This site on bacterial thioredoxin posed a problem of mixed chemistry. A tryptophan and several aliphatic side chains lay among open backbone groups, an arginine and an aspartate, so an antibody Fv had to cover nonpolar surface without stranding polar groups away from water. All structures and binding effects described here were computational predictions, with no experimental measurements behind them.

Target sequence: MAVEYTDANFKEKVLDSEKLTMVDFWAEWCGPCRAIGPVVEELSKEYNGSVNIGKVNVDQNPQLSINYGITSIPAIIFVKGGKVVDKLVGAQPKSNFVKKIEALK

Starting Fv: VH: QVQLVQSGAEVKKPGASVKVSCKASGYTFDFLAMHWVRQAPGQGLEWMGRIEVYSGSPKYAPRLQDRVTMTRDTSTSTVYMELSSLRSEDTAVYYCAREDDGSPDYWGQGTTVTVSS VL: DVVMTQSPLSLPVTLGQPASISCKSSQSLRSSIGKSLLNWFQQRPGQSPRRLIYWASKRASGVPDRFSGSGSGTDFTLKISRVEAEDVGVYYCMQSRYDPLTFGQGTRLEIK

Predicted complex (target, then binder):
Amino acid sequence: MAVEYTDANFKEKVLDSEKLTMVDFWAEWCGPCRAIGPVVEELSKEYNGSVNIGKVNVDQNPQLSINYGITSIPAIIFVKGGKVVDKLVGAQPKSNFVKKIEALK
Amino acid sequence: QVQLVQSGAEVKKPGASVKVSCKASGYTFDFLAMHWVRQAPGQGLEWMGRIEVYSGSPKYAPRLQDRVTMTRDTSTSTVYMELSSLRSEDTAVYYCAREDDGSPDYWGQGTTVTVSS
Amino acid sequence: DVVMTQSPLSLPVTLGQPASISCKSSQSLRSSIGKSLLNWFQQRPGQSPRRLIYWASKRASGVPDRFSGSGSGTDFTLKISRVEAEDVGVYYCMQSRYDPLTFGQGTRLEIK
């Protein structure tokens, strides 16, 4: 299950983690966000225990959107060691997420 | 180039159903949702719903949700809209429209559906 | 449902002069990432609608720069700086912030 990241839990669950974390910034009104939602859920199950995978609803978590300069969604950031190490913007096939994860983990 | 080609005009009697097709080409048919919008003669635009092409999951306008079904066939790059229990007020031009950047950007040519006794 | 109200509903304009169309929503269309999810469409006589503006002010690809959108929240404006003969048609605003998506009633632009 993809973890729900919030303004309140992001430091503990993402920034303080030593694992690679993939973060999906989304909103209900965003069509491409809705399209990749199932892909993110599949990946969270496949990488359970090795890579943290979760999502941020930008309408409920405006501080995270501000902090990471999110002005277009879907935006996927990859965080390792408390730092953003890569970013993907826009809907992508599952294989492109897998390639990024494997290169960064 | 993007093209959305819809099926031809239909004449139906009240109580019947109609199924309109919309074949997409010129882009990857998987991530961009397809909307359906209709326009009664001399009237404005009414959103009917959308279908997420990747998952096949639809979202319908509440006014129509009991009568509308949207489906897609990824092997033919085609979406379908079916409206049942037709009434004379369903006489309209029916458009499919691809979603990009959060709203319909490319529209099909329209399909005229006439419901008359 | 979000109600979208356009004014005027009929807009006669002299060729070469500016035109302005107002659209108001019954609730704010601003998202938390700073986009207002208001869209403008043009429908020329006998044709399918064409997207002009999305995110309140972003011009769609291939749309002439004489079309501009402005506004945020609940009050929006479409402007045509110099109306040309090809601009005749009906203009619709549409909100995409909330399901169901809803359109304004349309503004018929005519050359007088």

Residues were numbered sequentially along each chain, not by an antibody scheme. Each step mutated the parent, meaning the best design up to that point.

## Step 1

Heavy-chain E99D + light-chain R97V changed two charged residues. E99, in CDR-H3, had formed a salt bridge with target R34 and a hydrogen bond to the target G31 backbone; R97, in CDR-L3, had paired with target D59. The modelled interaction got much weaker. No reliable binding geometry emerged, possibly because both charge pairs were disturbed.

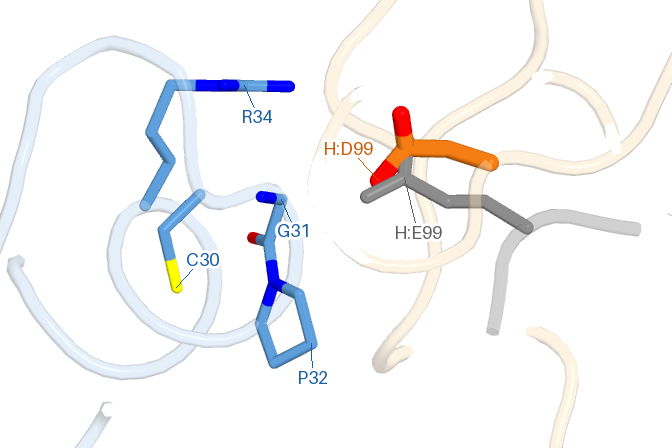
Heavy-chain E99D near target C30, G31, P32 and R34, with the old side chain gray, the new one orange and target residues blue. Each close-up shows one of several predicted models, with close polar atoms joined by dashes; a bond that most other predictions lack is treated as absent in the text.

## Step 2

In heavy-chain R50K + light-chain I33G, the CDR-H2 arginine had rested against target R34 despite their like charges, and the CDR-L1 isoleucine had touched target W29, V58, T71 and I73. The pair underperformed badly in silico and could not be placed with confidence. Losing the isoleucine's nonpolar bulk was a plausible cause, though not an isolated one.

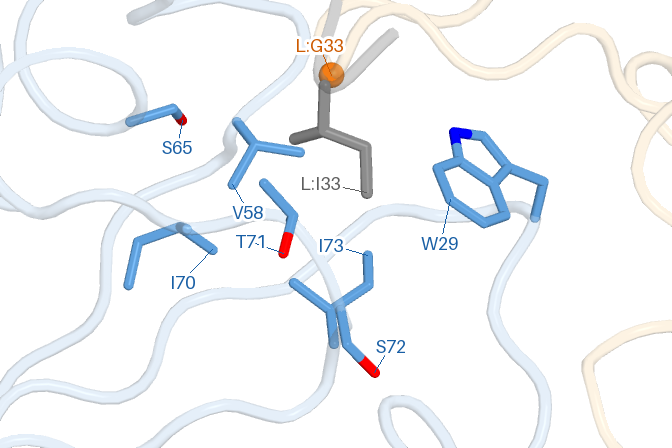
Light-chain I33G, laid onto the parent's pose, with target W29, V58, T71 and I73.

## Step 3

Heavy-chain R50L + light-chain S31R replaced the arginine beside target R34 and a CDR-L1 serine lying against target W29. This was predicted to weaken binding greatly. Without a dependable complex, contacts could not show which mutation was responsible.

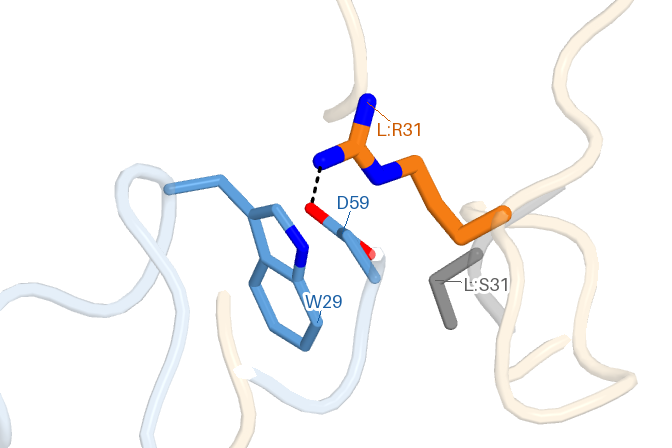
Light-chain S31R beside target W29 and D59.

## Step 4

Heavy-chain E99T + light-chain S32R altered the glutamate that held target G31 and R34, and a CDR-L1 serine hydrogen-bonded to target D59 and the V58 backbone. The modelled interface deteriorated sharply, leaving no settled pose. Threonine could not supply the salt bridge, and arginine may have crowded the loop.

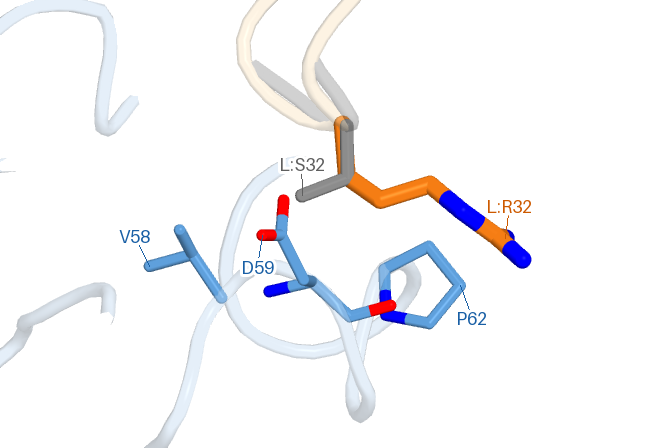
Light-chain S32R with target V58, D59 and P62.

## Step 5

Next came heavy-chain E52D + heavy-chain Y54Q + light-chain S31T. In CDR-H2, E52 had salt-bridged target R34 and Y54 had grazed target A35 and V39; S31 had touched target W29. The combination outperformed the parent in silico and replaced it.

D52 kept the salt bridge, Q54 settled against A35, and T31 stayed on W29. Light-chain S32 lost its hydrogen bonds to target D59, and light-chain I33 its contact with target I73. A closer fit along the target helix may have outweighed those losses, but no single mutation could be credited.

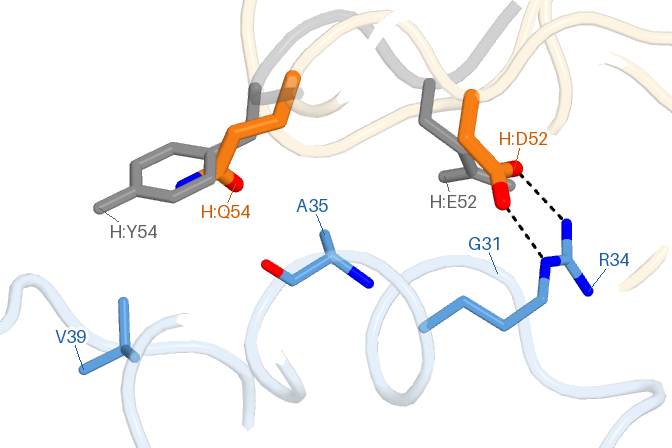
Heavy-chain E52D + Y54Q with target G31, R34, A35 and V39.

## Step 6

Light-chain T31Q + R97M changed two residues that now both leaned on target W29, with R97 also bridging to target D59. The pair was expected to reduce affinity substantially. Q31 still met W29, whereas M97 only brushed it and made no salt bridge. Removing the positive charge near D59 may have contributed.

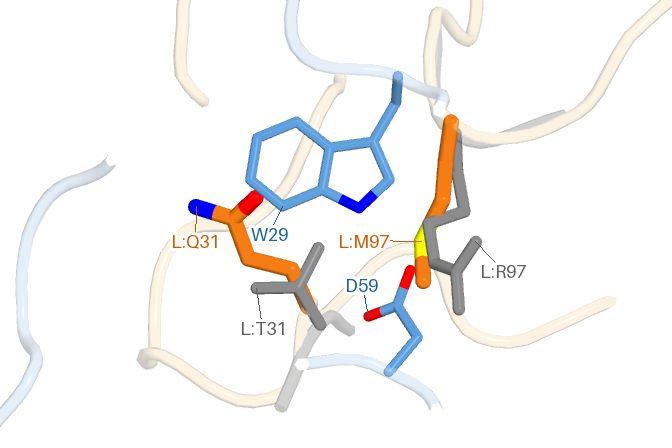
Light-chain T31Q + R97M beside target W29 and D59.

## Step 7

Heavy-chain D52G removed the side chain that lay against target R34 and paired with its charge. The modelled interaction got far weaker. Glycine kept no consistent target contact, and this single mutation suggested that the carboxylate was an important anchor.

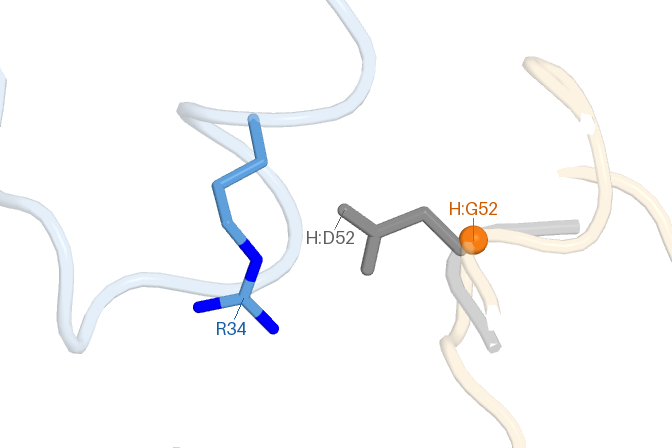
Heavy-chain D52G beside target R34.

## Step 8

Light-chain I33F enlarged the residue covering target W29, V58, I70 and T71. Predicted binding was essentially unchanged, and the parent was kept. Phenylalanine retained those contacts and reached target I73, while light-chain S32 lost its hydrogen bond to the V58 backbone. Gain and loss may have cancelled.

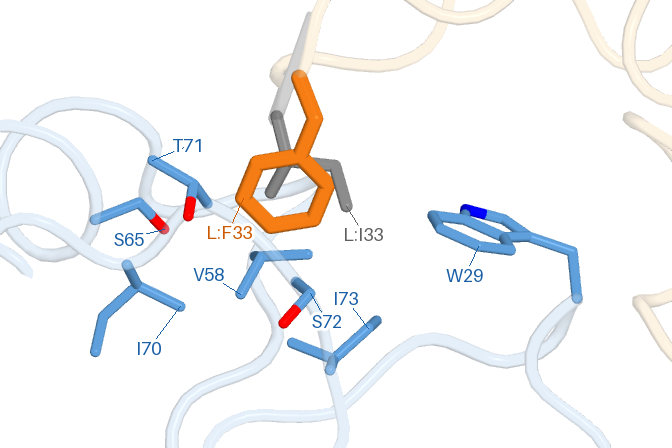
Light-chain I33F among target W29, V58, I70, T71 and I73.

## Step 9

Heavy-chain D52W put an indole in place of the aspartate paired with target R34. The variant underperformed by a wide margin in silico, with no trustworthy placement. As with glycine, the missing charge was a likely cause, perhaps compounded here by bulk.

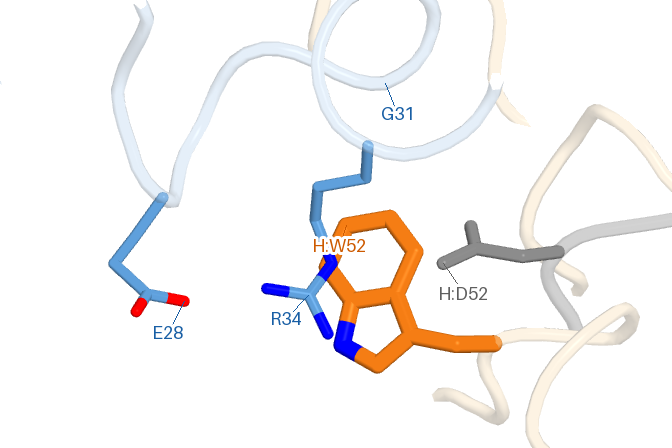
Heavy-chain D52W with target E28, G31 and R34.

## Step 10

Heavy-chain Q54I + light-chain R97K exchanged the glutamine on target A35 and the arginine that engaged target W29 and D59. The pair was predicted to strengthen binding, and both mutations were carried forward.

I54 only skimmed A35, and K97 made marginal contact with W29 and D59, so their own contacts did not explain the gain. Light-chain S32 acquired a hydrogen bond to target S65, perhaps reflecting a small shift in how the Fv sat.

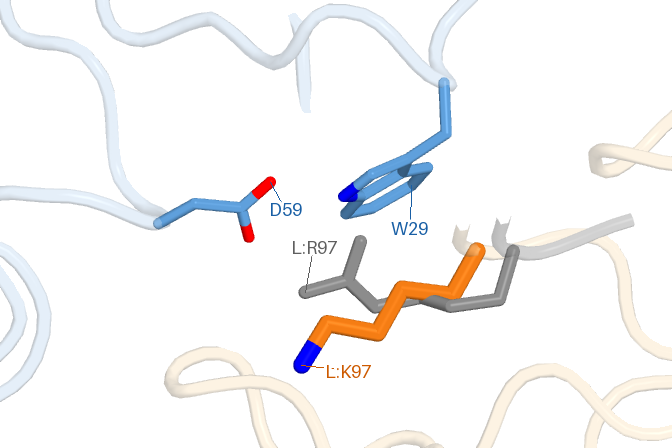
Light-chain R97K near target W29 and D59.

## Step 11

Heavy-chain A33E + R50H + D52Y changed three neighbours of target R34. A33, in CDR-H1, had scarcely reached it, R50 had lain against it while now salt-bridging target E28, and D52 had paired with it. The modelled interface deteriorated severely, and no credible pose remained. The added glutamate apparently could not compensate for the other changes, which included losing D52.

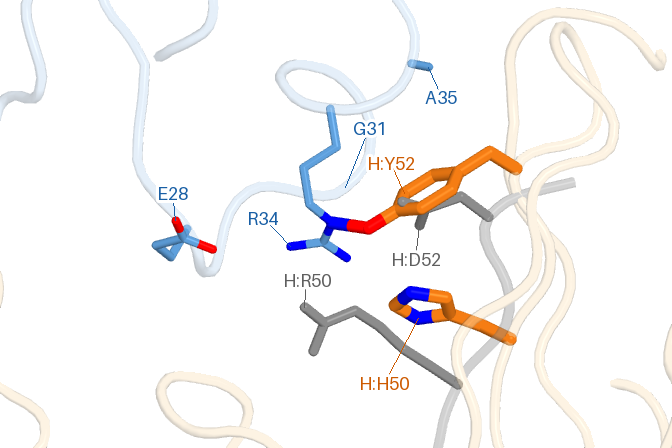
Heavy-chain D52Y + R50H with target E28, G31, R34 and A35.

## Step 12

Heavy-chain E99D, this time alone, shortened the acid bound to target R34 and the G31 backbone. It was expected to reduce affinity sharply. D99 made neither bond and only grazed target G31 and P32, while heavy-chain F31 came away from target A91. Since the charge was unchanged, glutamate's extra reach appeared to matter.

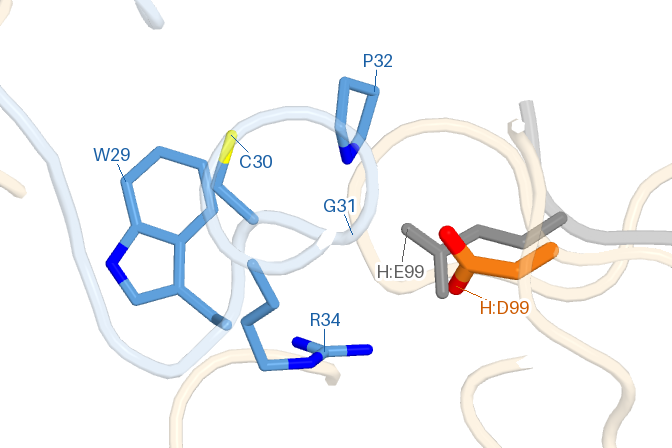
Heavy-chain E99D with target W29, C30, G31, P32 and R34.

## Step 13

Heavy-chain R50G deleted the side chain that bridged to target E28 and flanked target R34. The modelled interaction got much weaker, with no well-defined complex. A substantial side chain seemed necessary here, perhaps to support R34 between its acidic partners.

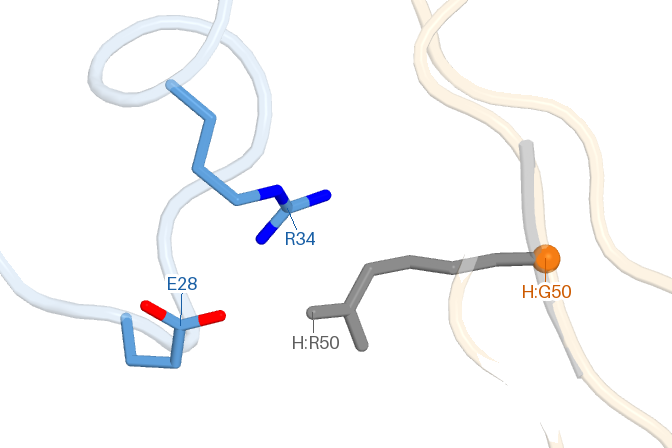
Heavy-chain R50G, laid onto the parent's pose, with target E28 and R34.

## Step 14

Heavy-chain F31M + light-chain L37Y replaced a CDR-H1 ring touching target A91 and a CDR-L1 leucine touching target W29. The variant underperformed heavily in silico. M31 only brushed target A35 and A91, although Y37 stayed against W29. Light-chain S32 lost target P62 and S65, and light-chain I33 lost target V58. The larger tyrosine may have displaced its loop, but the two effects were not separated.

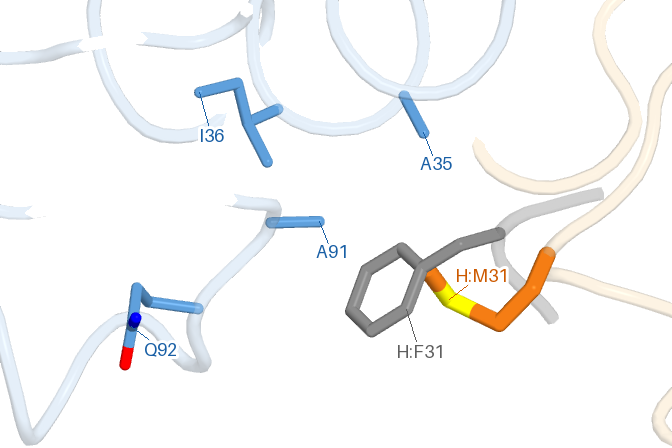
Heavy-chain F31M near target A35, I36, A91 and Q92.

## Step 15

Heavy-chain D52W + light-chain I33H changed an acidic partner of target R34 and the isoleucine spanning target W29, V58, I70, T71 and I73. This was predicted to weaken binding severely, and the Fv found no convincing position. D52W had done the same alone, so little could be learned about histidine.

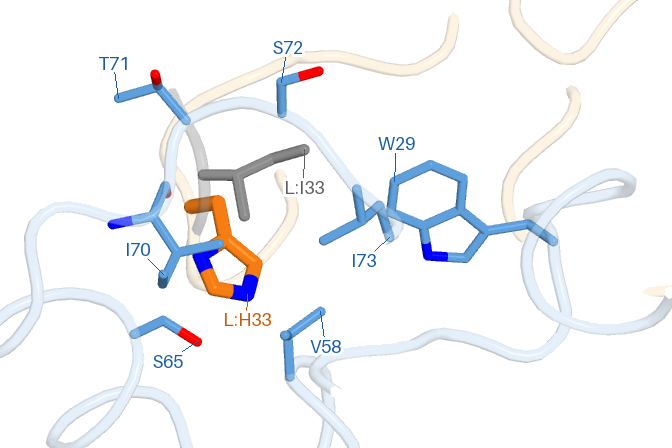
Light-chain I33H, laid onto the parent's pose, with target W29, V58, I70, T71 and I73.

## Step 16

Heavy-chain R50Y substituted a phenol for the arginine contacting target E28 and R34. The modelled interaction stayed about level, and the parent was retained. Tyrosine lay against R34 and hydrogen-bonded to it. That bond, with relief from like-charge repulsion, may have offset the lost E28 salt bridge.

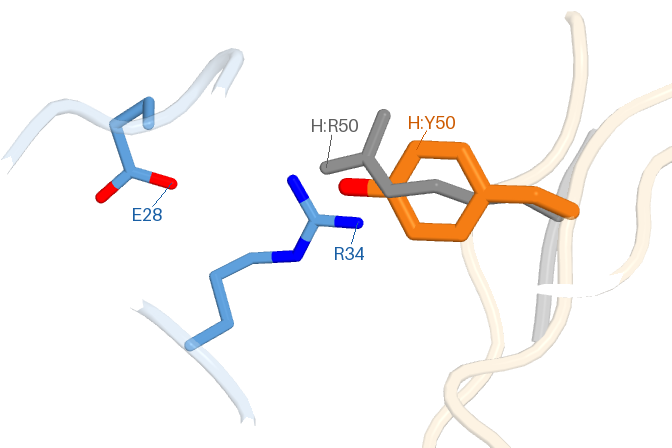
Heavy-chain R50Y beside target E28 and R34.

## Step 17

Light-chain S32G removed a serine that touched target P62 and hydrogen-bonded to target S65 and the V58 backbone. The modelled interface improved, and the variant became the parent. Glycine traded those contacts for a hydrogen bond from its own backbone to target D59. Its conformational freedom probably let the loop approach D59 more comfortably.

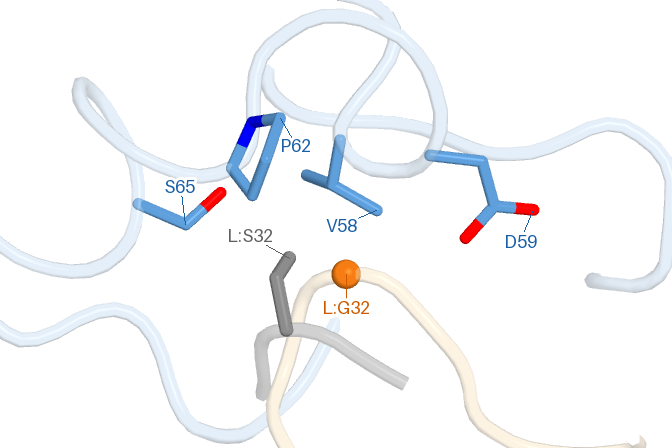
Light-chain S32G with target V58, D59, P62 and S65.

## Step 18

Light-chain I33Y placed a phenol where isoleucine had met target W29, V58, I70, T71 and I73. It was expected to reduce affinity greatly. Tyrosine lost I70, gained target S72 and kept the rest, which hardly explained so large a drop. Because phenylalanine had been tolerated in an earlier parent, the cost of burying the hydroxyl was a possible reason.

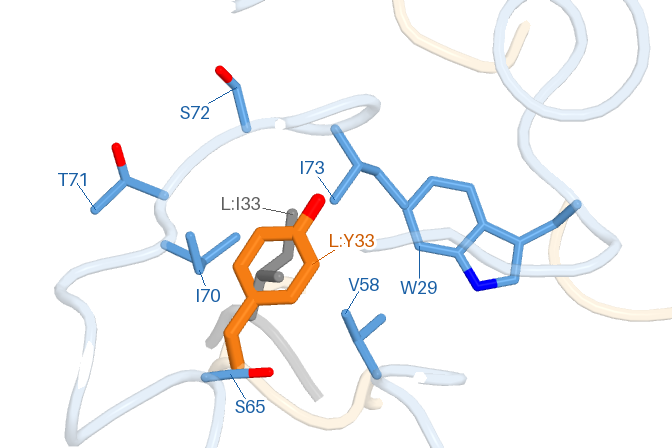
Light-chain I33Y among target W29, V58, I70, T71, S72 and I73.

## The resulting design

The best design came from step 17 and far outperformed the start in silico, with a confidently modelled interface. Relative to the start, it carried heavy-chain E52D + Y54I and light-chain S31T + S32G + R97K.

Final Fv: VH: QVQLVQSGAEVKKPGASVKVSCKASGYTFDFLAMHWVRQAPGQGLEWMGRIDVISGSPKYAPRLQDRVTMTRDTSTSTVYMELSSLRSEDTAVYYCAREDDGSPDYWGQGTTVTVSS VL: DVVMTQSPLSLPVTLGQPASISCKSSQSLRTGIGKSLLNWFQQRPGQSPRRLIYWASKRASGVPDRFSGSGSGTDFTLKISRVEAEDVGVYYCMQSKYDPLTFGQGTRLEIK

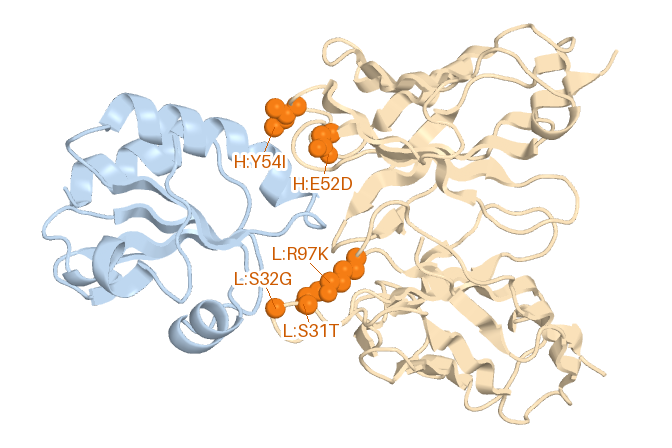
The whole final complex, with the target pale blue, the binder pale orange and side chains that differ from the start as orange spheres.

## What this target wanted

The predictions favored two acids around target R34: aspartate at heavy-chain 52, where glutamate also made the salt bridge, and glutamate at heavy-chain 99, long enough to reach the target G31 backbone too. Heavy-chain 50 suited a large side chain, arginine or tyrosine, against R34. Heavy-chain F31 covered target A91 and Q92.

On the nonpolar patch, the models favored isoleucine or phenylalanine at light-chain 33, with light-chain T31 and L37 against target W29. Light-chain 32 did best as glycine, offering its backbone to target D59, while light-chain K35 hydrogen-bonded to the target T71 backbone. Every parent had a basic residue at light-chain 97, although that position was never changed alone.

The clearest things to avoid were removing the acid at heavy-chain 52, shortening heavy-chain 99, stripping heavy-chain 50 to glycine and putting tyrosine at light-chain 33. Each alone was predicted to weaken binding greatly.